The target is a DUF3630 domain-containing protein from Gammaproteobacteria, possibly a single domain of it, and the starting design is a 75-residue minibinder.

Target: MSTNSYSFKINSTVAKAHKQLNIESINPNIDWDSFLSFSQWLIDIIDGHFISHDLGADLHRVSFEFEETRLVLTFEENSDSVWIELDNNADIDVLTFICQLLKSYE

Starting design: MSEEERRERQRRLREIIGVLIERLEELVREKAPRVSPSTRRTNEMKIRYLKRRFRERPDSEDNLPIVIRALRETL

Co-folded model of the target and the binder:
């Protein structure tokens, strides 16, 4: 079964306090229920590997691996915010490269 | 566009992308003595990723923009 395709914009400034990559203006719009499908699509287009997802009260987190580095893609329900961050104290340059890859899809 | 014209365009794009990846690899190798060990590891990961992606998805429409951006960001 084919997955829907999406468009988006990348906030290319990695917030120094949080070291995260914000994904904005996602179209078609996503919500709590469709975030998993969006996540699987996004991870696939960069050749990442889905690991798991976790449902908290207001946070839906998807863990994935990209070039042996663990990352987390998060949806926050109250603000509809979406971002990628490193899962551990990994090299920020991996997140920067993911930013470069995703900007090629803008 | 005829089917033959489409196939020829795809072959030319594959050739161009392959050359660009080789150029990026040369650039990364030239910079290796002048960058930190962390940057060197990241650059090697980028090359490994692009080579694998090109091998597995040789006709992906996204390959050219990805490689061009990688070259610009490394220069």

The binder rests its second and third helices on the target. Helix 2 lays M45, K46 and Y49 against target F97, while R52, R53 and loop residue R57 pair with nearby acidic side chains. Helix 3 runs along target Q100 to Y105. Residues belong to the binder unless labelled as the target's. All structures, and all verdicts on whether binding rises, falls or holds, come from computation rather than measurement.

## Candidate 1

I66→H replaces a helix 3 residue that packs against target L101 and Y105. From what the model says, it likely diminishes binding. Histidine keeps both contacts and hydrogen-bonds to target Y105, but R53 loses its own bond to that tyrosine. A polar ring may suit this hydrophobic spot less well than isoleucine.

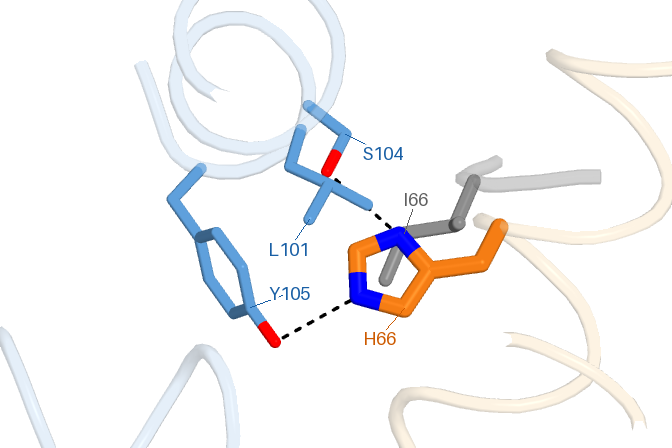
I66→H beside target L101 and Y105, with the old side chain gray, the new one orange and target residues blue. Only one of the repeated predictions is pictured each time, with dashes for its possible hydrogen bonds; the text counts only contacts that most of the models share.

## Candidate 2

In S38→K + R52→Y + R53→N + R69→D, S38 only grazes target D91 and D93, R52 pairs with target E67, R53 bonds to target I45, D47 and Y105, and R69 lies against target Q100 and K103. The set is worth a look because it severely impairs predicted binding. No reliable pose emerges. Losing two salt bridges is a plausible cause, though the changes cannot be separated.

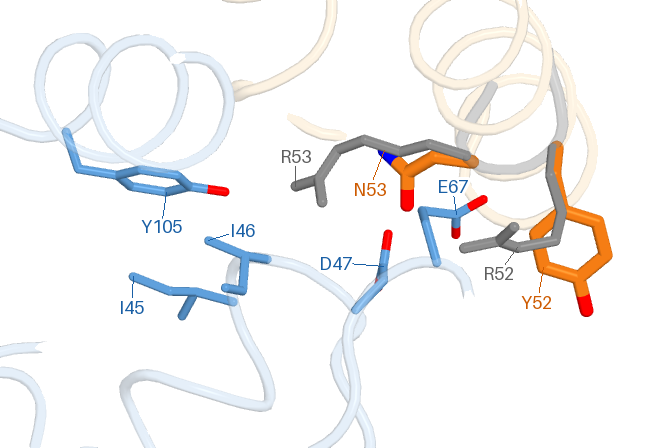
R53→N and R52→Y laid onto the parent's pose, near target D47, E67 and Y105.

## Candidate 3

Y49→L alters a central residue that hydrogen-bonds to the backbone of target I46 and packs among target I46, F66, E67, F97 and L101. In its presence, predicted binding appears greatly diminished. The binder has no dependable placement, suggesting that leucine fits this patch poorly with the present neighbours.

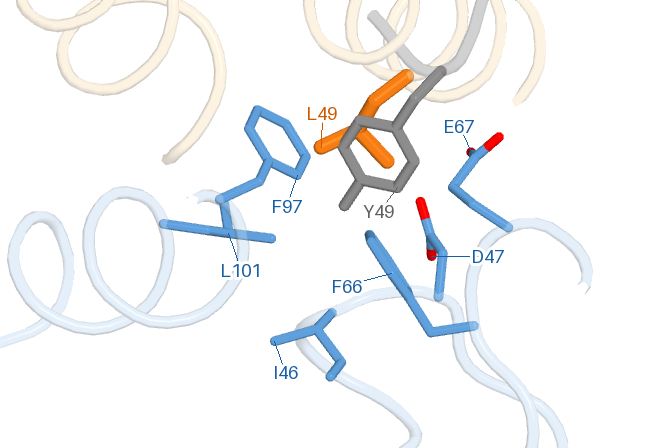
Y49→L with target I46, F66, F97 and L101.

## Candidate 4

Y49→F removes only the hydroxyl that bonds to the target I46 backbone. Its predicted effect on binding is about neutral. The ring still packs against target I46, F66, F97 and L101, so the hydrogen bond seems dispensable. The parent sequence is retained.

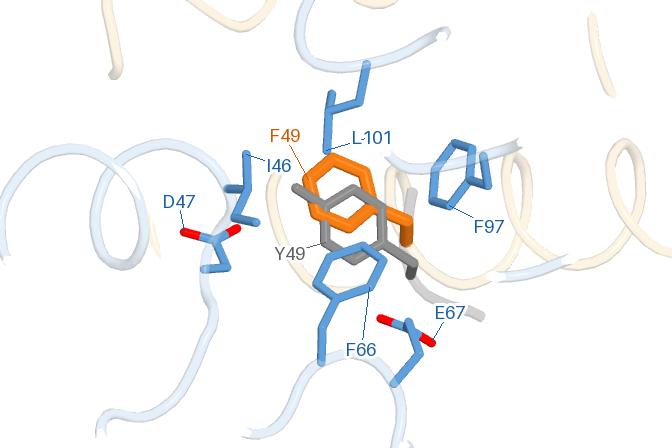
Y49→F among target I46, F66, F97 and L101.

## Candidate 5

E73→L changes a helix 3 residue resting on target Q100. Against the parent sequence, this candidate loses on predicted affinity. Leucine keeps the contact, while D62 loses its hydrogen bond to target Y105. The glutamine may prefer a polar neighbour, though the contacts give no clear explanation.

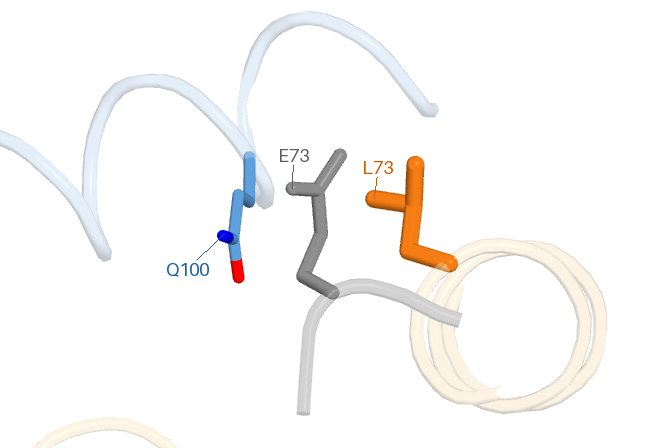
E73→L next to target Q100.

## Candidate 6

K46→A shortens a helix 2 side chain that lies on target F97. The modelled consequence is that binding improves. Alanine still touches the ring, T42 moves from target D93 onto F97, and R41 gains a salt bridge with target D93. Removing a long, charged side chain probably lets the helix settle better against the phenylalanine. This becomes the parent sequence.

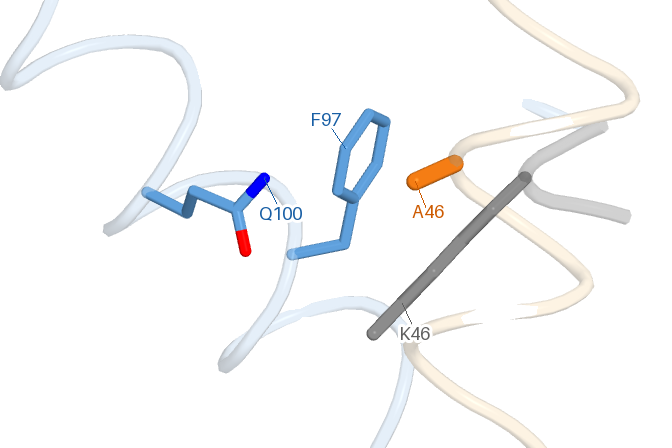
K46→A beside target F97 and Q100.

## Candidate 7

In M45→F + R52→Y + R69→A + A70→L, M45 covers target D93, V94 and F97, R52 pairs with target E67, R69 touches target K103 and S104, and A70 scarcely reaches target Q100. The model says these changes likely diminish binding sharply. F45 adds contact with target D91, L70 reaches target F97, A69 keeps only target S104, and Y52 gives up the salt bridge to lie on target D47. The added hydrophobic bulk may not repay the lost charge pair, but no single change is isolated.

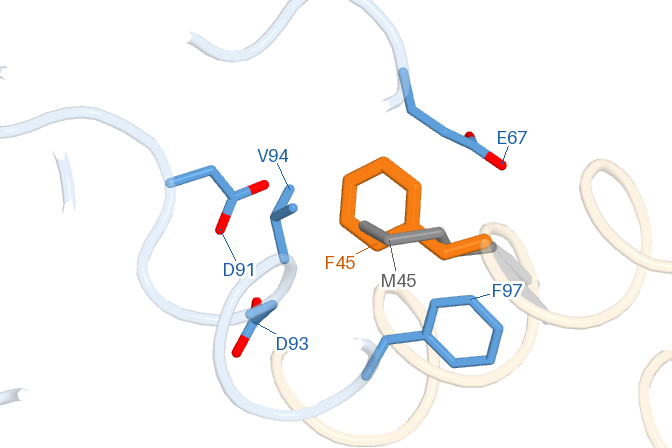
M45→F near target D91, D93, V94 and F97.

## Candidate 8

T42→V swaps a hydroxyl for a methyl group on a helix 2 residue touching target F97. It merits a look because it improves predicted binding. Valine packs against target D93 and T96 as well as F97. A nonpolar side chain of similar shape likely suits the edge of the aromatic ring better. The change joins K46→A in the parent sequence.

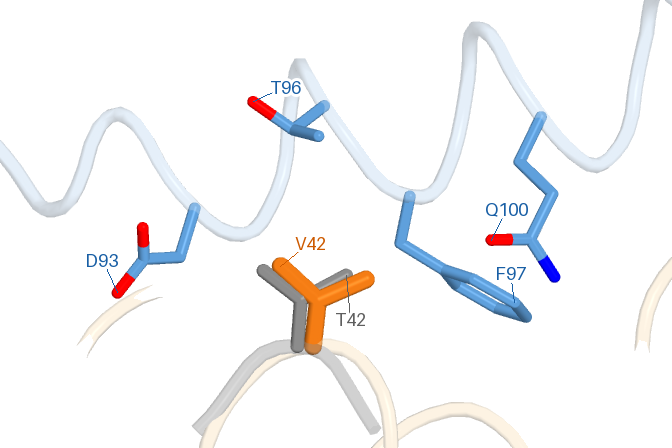
T42→V against target D93, T96 and F97.

## Candidate 9

A46→V + Y49→F + R53→N + R69→W alters two residues on target F97, the arginine bonded to target I45 and D47, and the arginine beside target K103 and S104. With these changes, modelled binding appears much weaker. The pose shifts: V46 and F49 stay on target F97, W69 moves to target F97 and Q100, and N53 has no stable partner. Since Y49→F alone was tolerated earlier, the lost R53 bonds or the added bulk are likelier causes.

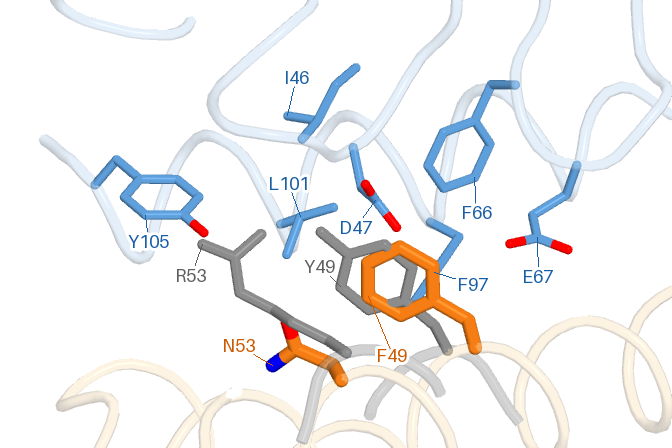
Y49→F and R53→N near target D47, F66, F97 and Y105.

## Candidate 10

A46→E + Y49→M + R57→Y + R69→Q changes two contacts with target F97, the loop arginine paired with target D44 and D47, and the contact with target K103 and S104. The predicted effect on binding is strongly negative. No convincing pose is found. An acid against the phenylalanine and the loss of the loop's salt bridges could both contribute.

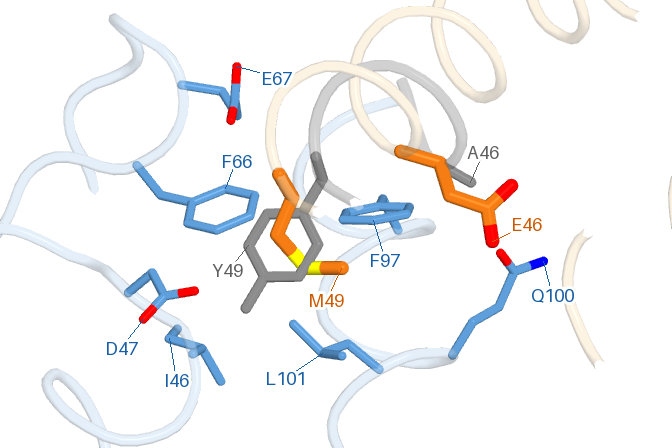
Y49→M and A46→E near target F66, F97 and L101.

## Candidate 11

M45→Y + Y49→R + R52→D + D62→F replaces two residues on the target F97 patch, the partner of target E67, and an aspartate hydrogen-bonded to target Y105. The candidate falls far behind the parent sequence on predicted affinity. The binder adopts a different pose, with Y45 bonding to target I46 and D47, R49 to target D47 and Y105, and D52 and F62 making no lasting contact. Placing a charge in the hydrophobic centre and an acid opposite target E67 probably disfavors the original arrangement.

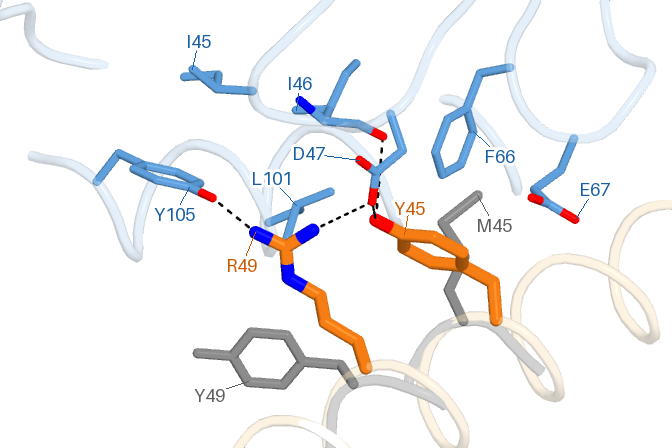
Y49→R and M45→Y near target I46, D47 and Y105, with the old binder laid onto the new pose.

## Candidate 12

In S38→A + A46→L + R52→K + E73→K, the original residues respectively hydrogen-bond to target D93, touch target F97, pair with target E67 and rest on target Q100. The computed consequence is that binding worsens. L46 and K73 keep their contacts, but A38 and K52 only brush their partners. Two polar interactions are lost, and lysine appears an imperfect substitute for R52, although the blame may be shared.

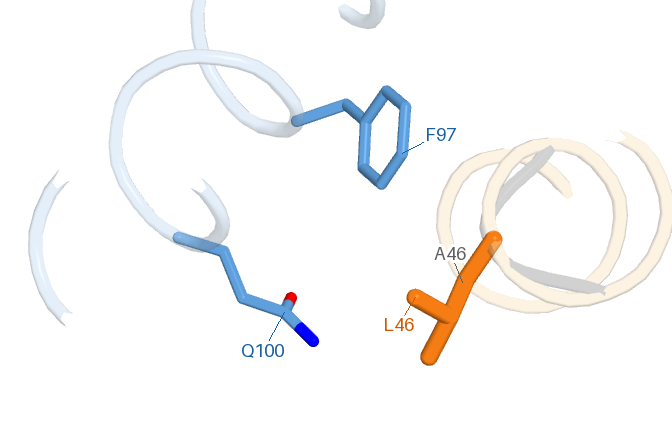
A46→L beside target F97 and Q100.

## Candidate 13

M45→I + Y49→V + P65→R + E73→R changes both larger residues on the target F97 patch, a proline just reaching target S104, and the glutamate on target Q100. According to the model, the combination likely enhances binding. I45 keeps target D93, V94 and F97, while V49 packs on target F66, E67 and F97, giving up target I46 and L101. R65 hydrogen-bonds to the target S104 backbone and R73 to target Q100. R48 also pairs with target E67 and R53 regains target Y105, although R57 loses target D44.

An aromatic ring at 49 is thus not essential in this setting. Compact branched side chains may seat helix 2 well while the arginines secure the rim, but no change can be credited alone. All four enter the parent sequence.

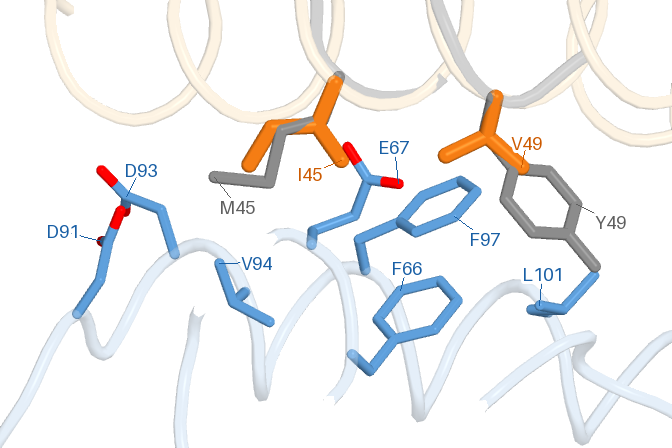
Y49→V and M45→I against target F66, V94 and F97.

## Candidate 14

E61→D shortens a helix 3 residue with no persistent target contact. It is of interest because it leaves predicted binding essentially unmoved. Aspartate finds no partner either, as expected outside the interface, and the change is not kept.

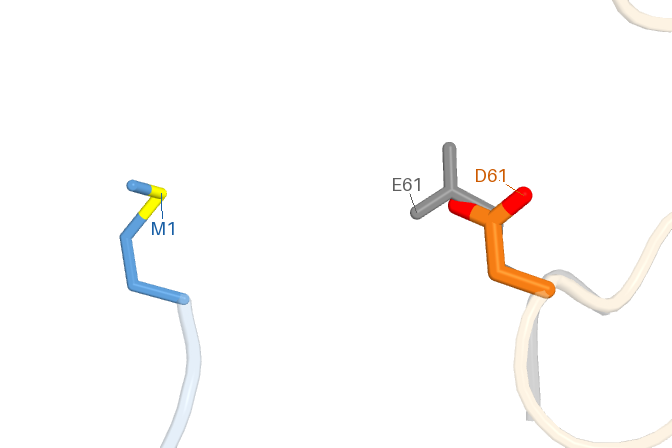
E61→D with target M1.

## Candidate 15

R52→Q + R57→H + E61→N + D62→S removes the salt bridges from R52 and R57 to target E67 and D47, and alters the unengaged E61 and the D62 contact with target Y105. In their presence, predicted binding appears drastically reduced. The complex has no trustworthy pose. The lost charge pairs are the likeliest cause, though neither is tested alone.

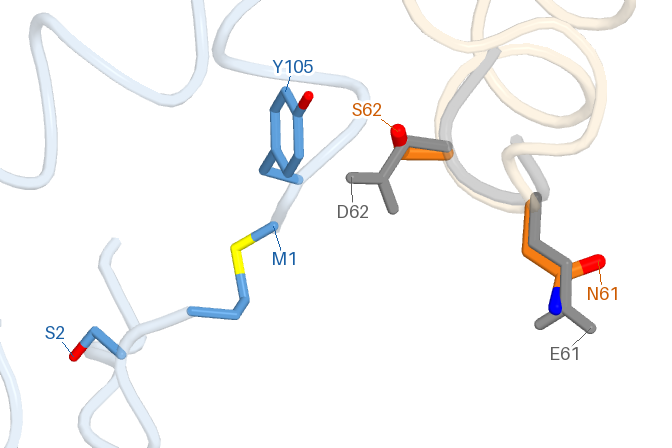
D62→S and E61→N with target M1, S2 and Y105.

## Candidate 16

R65→N replaces the arginine bonded to the target S104 backbone. The computed effect on binding is roughly neutral. Asparagine makes the same hydrogen bond, so a positive charge seems unnecessary here. The parent sequence keeps R65.

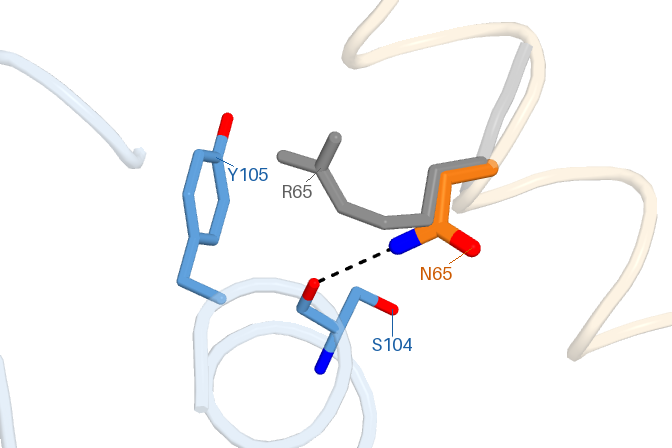
R65→N beside target S104 and Y105.

## Final design and target preferences

The best design is candidate 13, carrying T42→V + M45→I + K46→A + Y49→V + P65→R + E73→R. Its interface is modelled with confidence, and it is predicted to bind far better than the start.

Final design: MSEEERRERQRRLREIIGVLIERLEELVREKAPRVSPSTRRVNEIAIRVLKRRFRERPDSEDNLRIVIRALRRTL

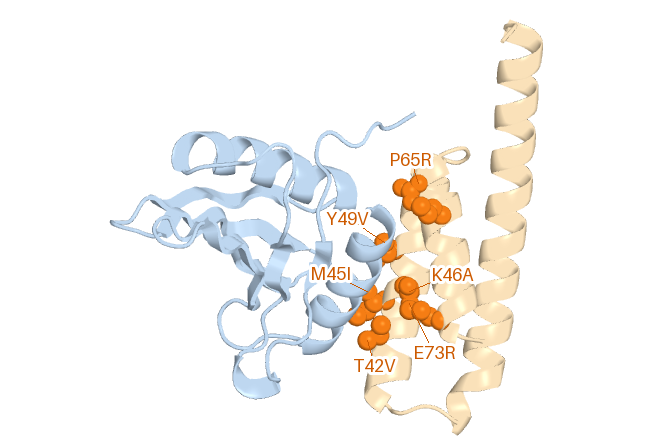
The final complex, with the target pale blue, the binder pale orange and side chains that differ from the start as orange spheres.

The predictions favor compact nonpolar side chains around target F97: V42, I45, A46 and V49. Only the gains at 42 and 46 are isolated. Position 49 is sensitive, accepting tyrosine or phenylalanine in the starting design but not leucine, and valine is seen only with accompanying changes. At 66, isoleucine is preferred to histidine against target L101 and Y105.

Around this centre, the predictions favor arginines facing the target's acids: R41 near target D91 and D93, R48 and R52 at target E67, and R53 and R57 at target D47. Hydrogen-bond donors at 38, 65 and 73 complete the rim, while position 61 tolerates either acid. The changes to avoid are charge or bulk at 46, leucine at 73, and replacement of R52, R53 or R57. Every candidate lacking one of those three arginines is predicted to bind worse, though each also carries other changes.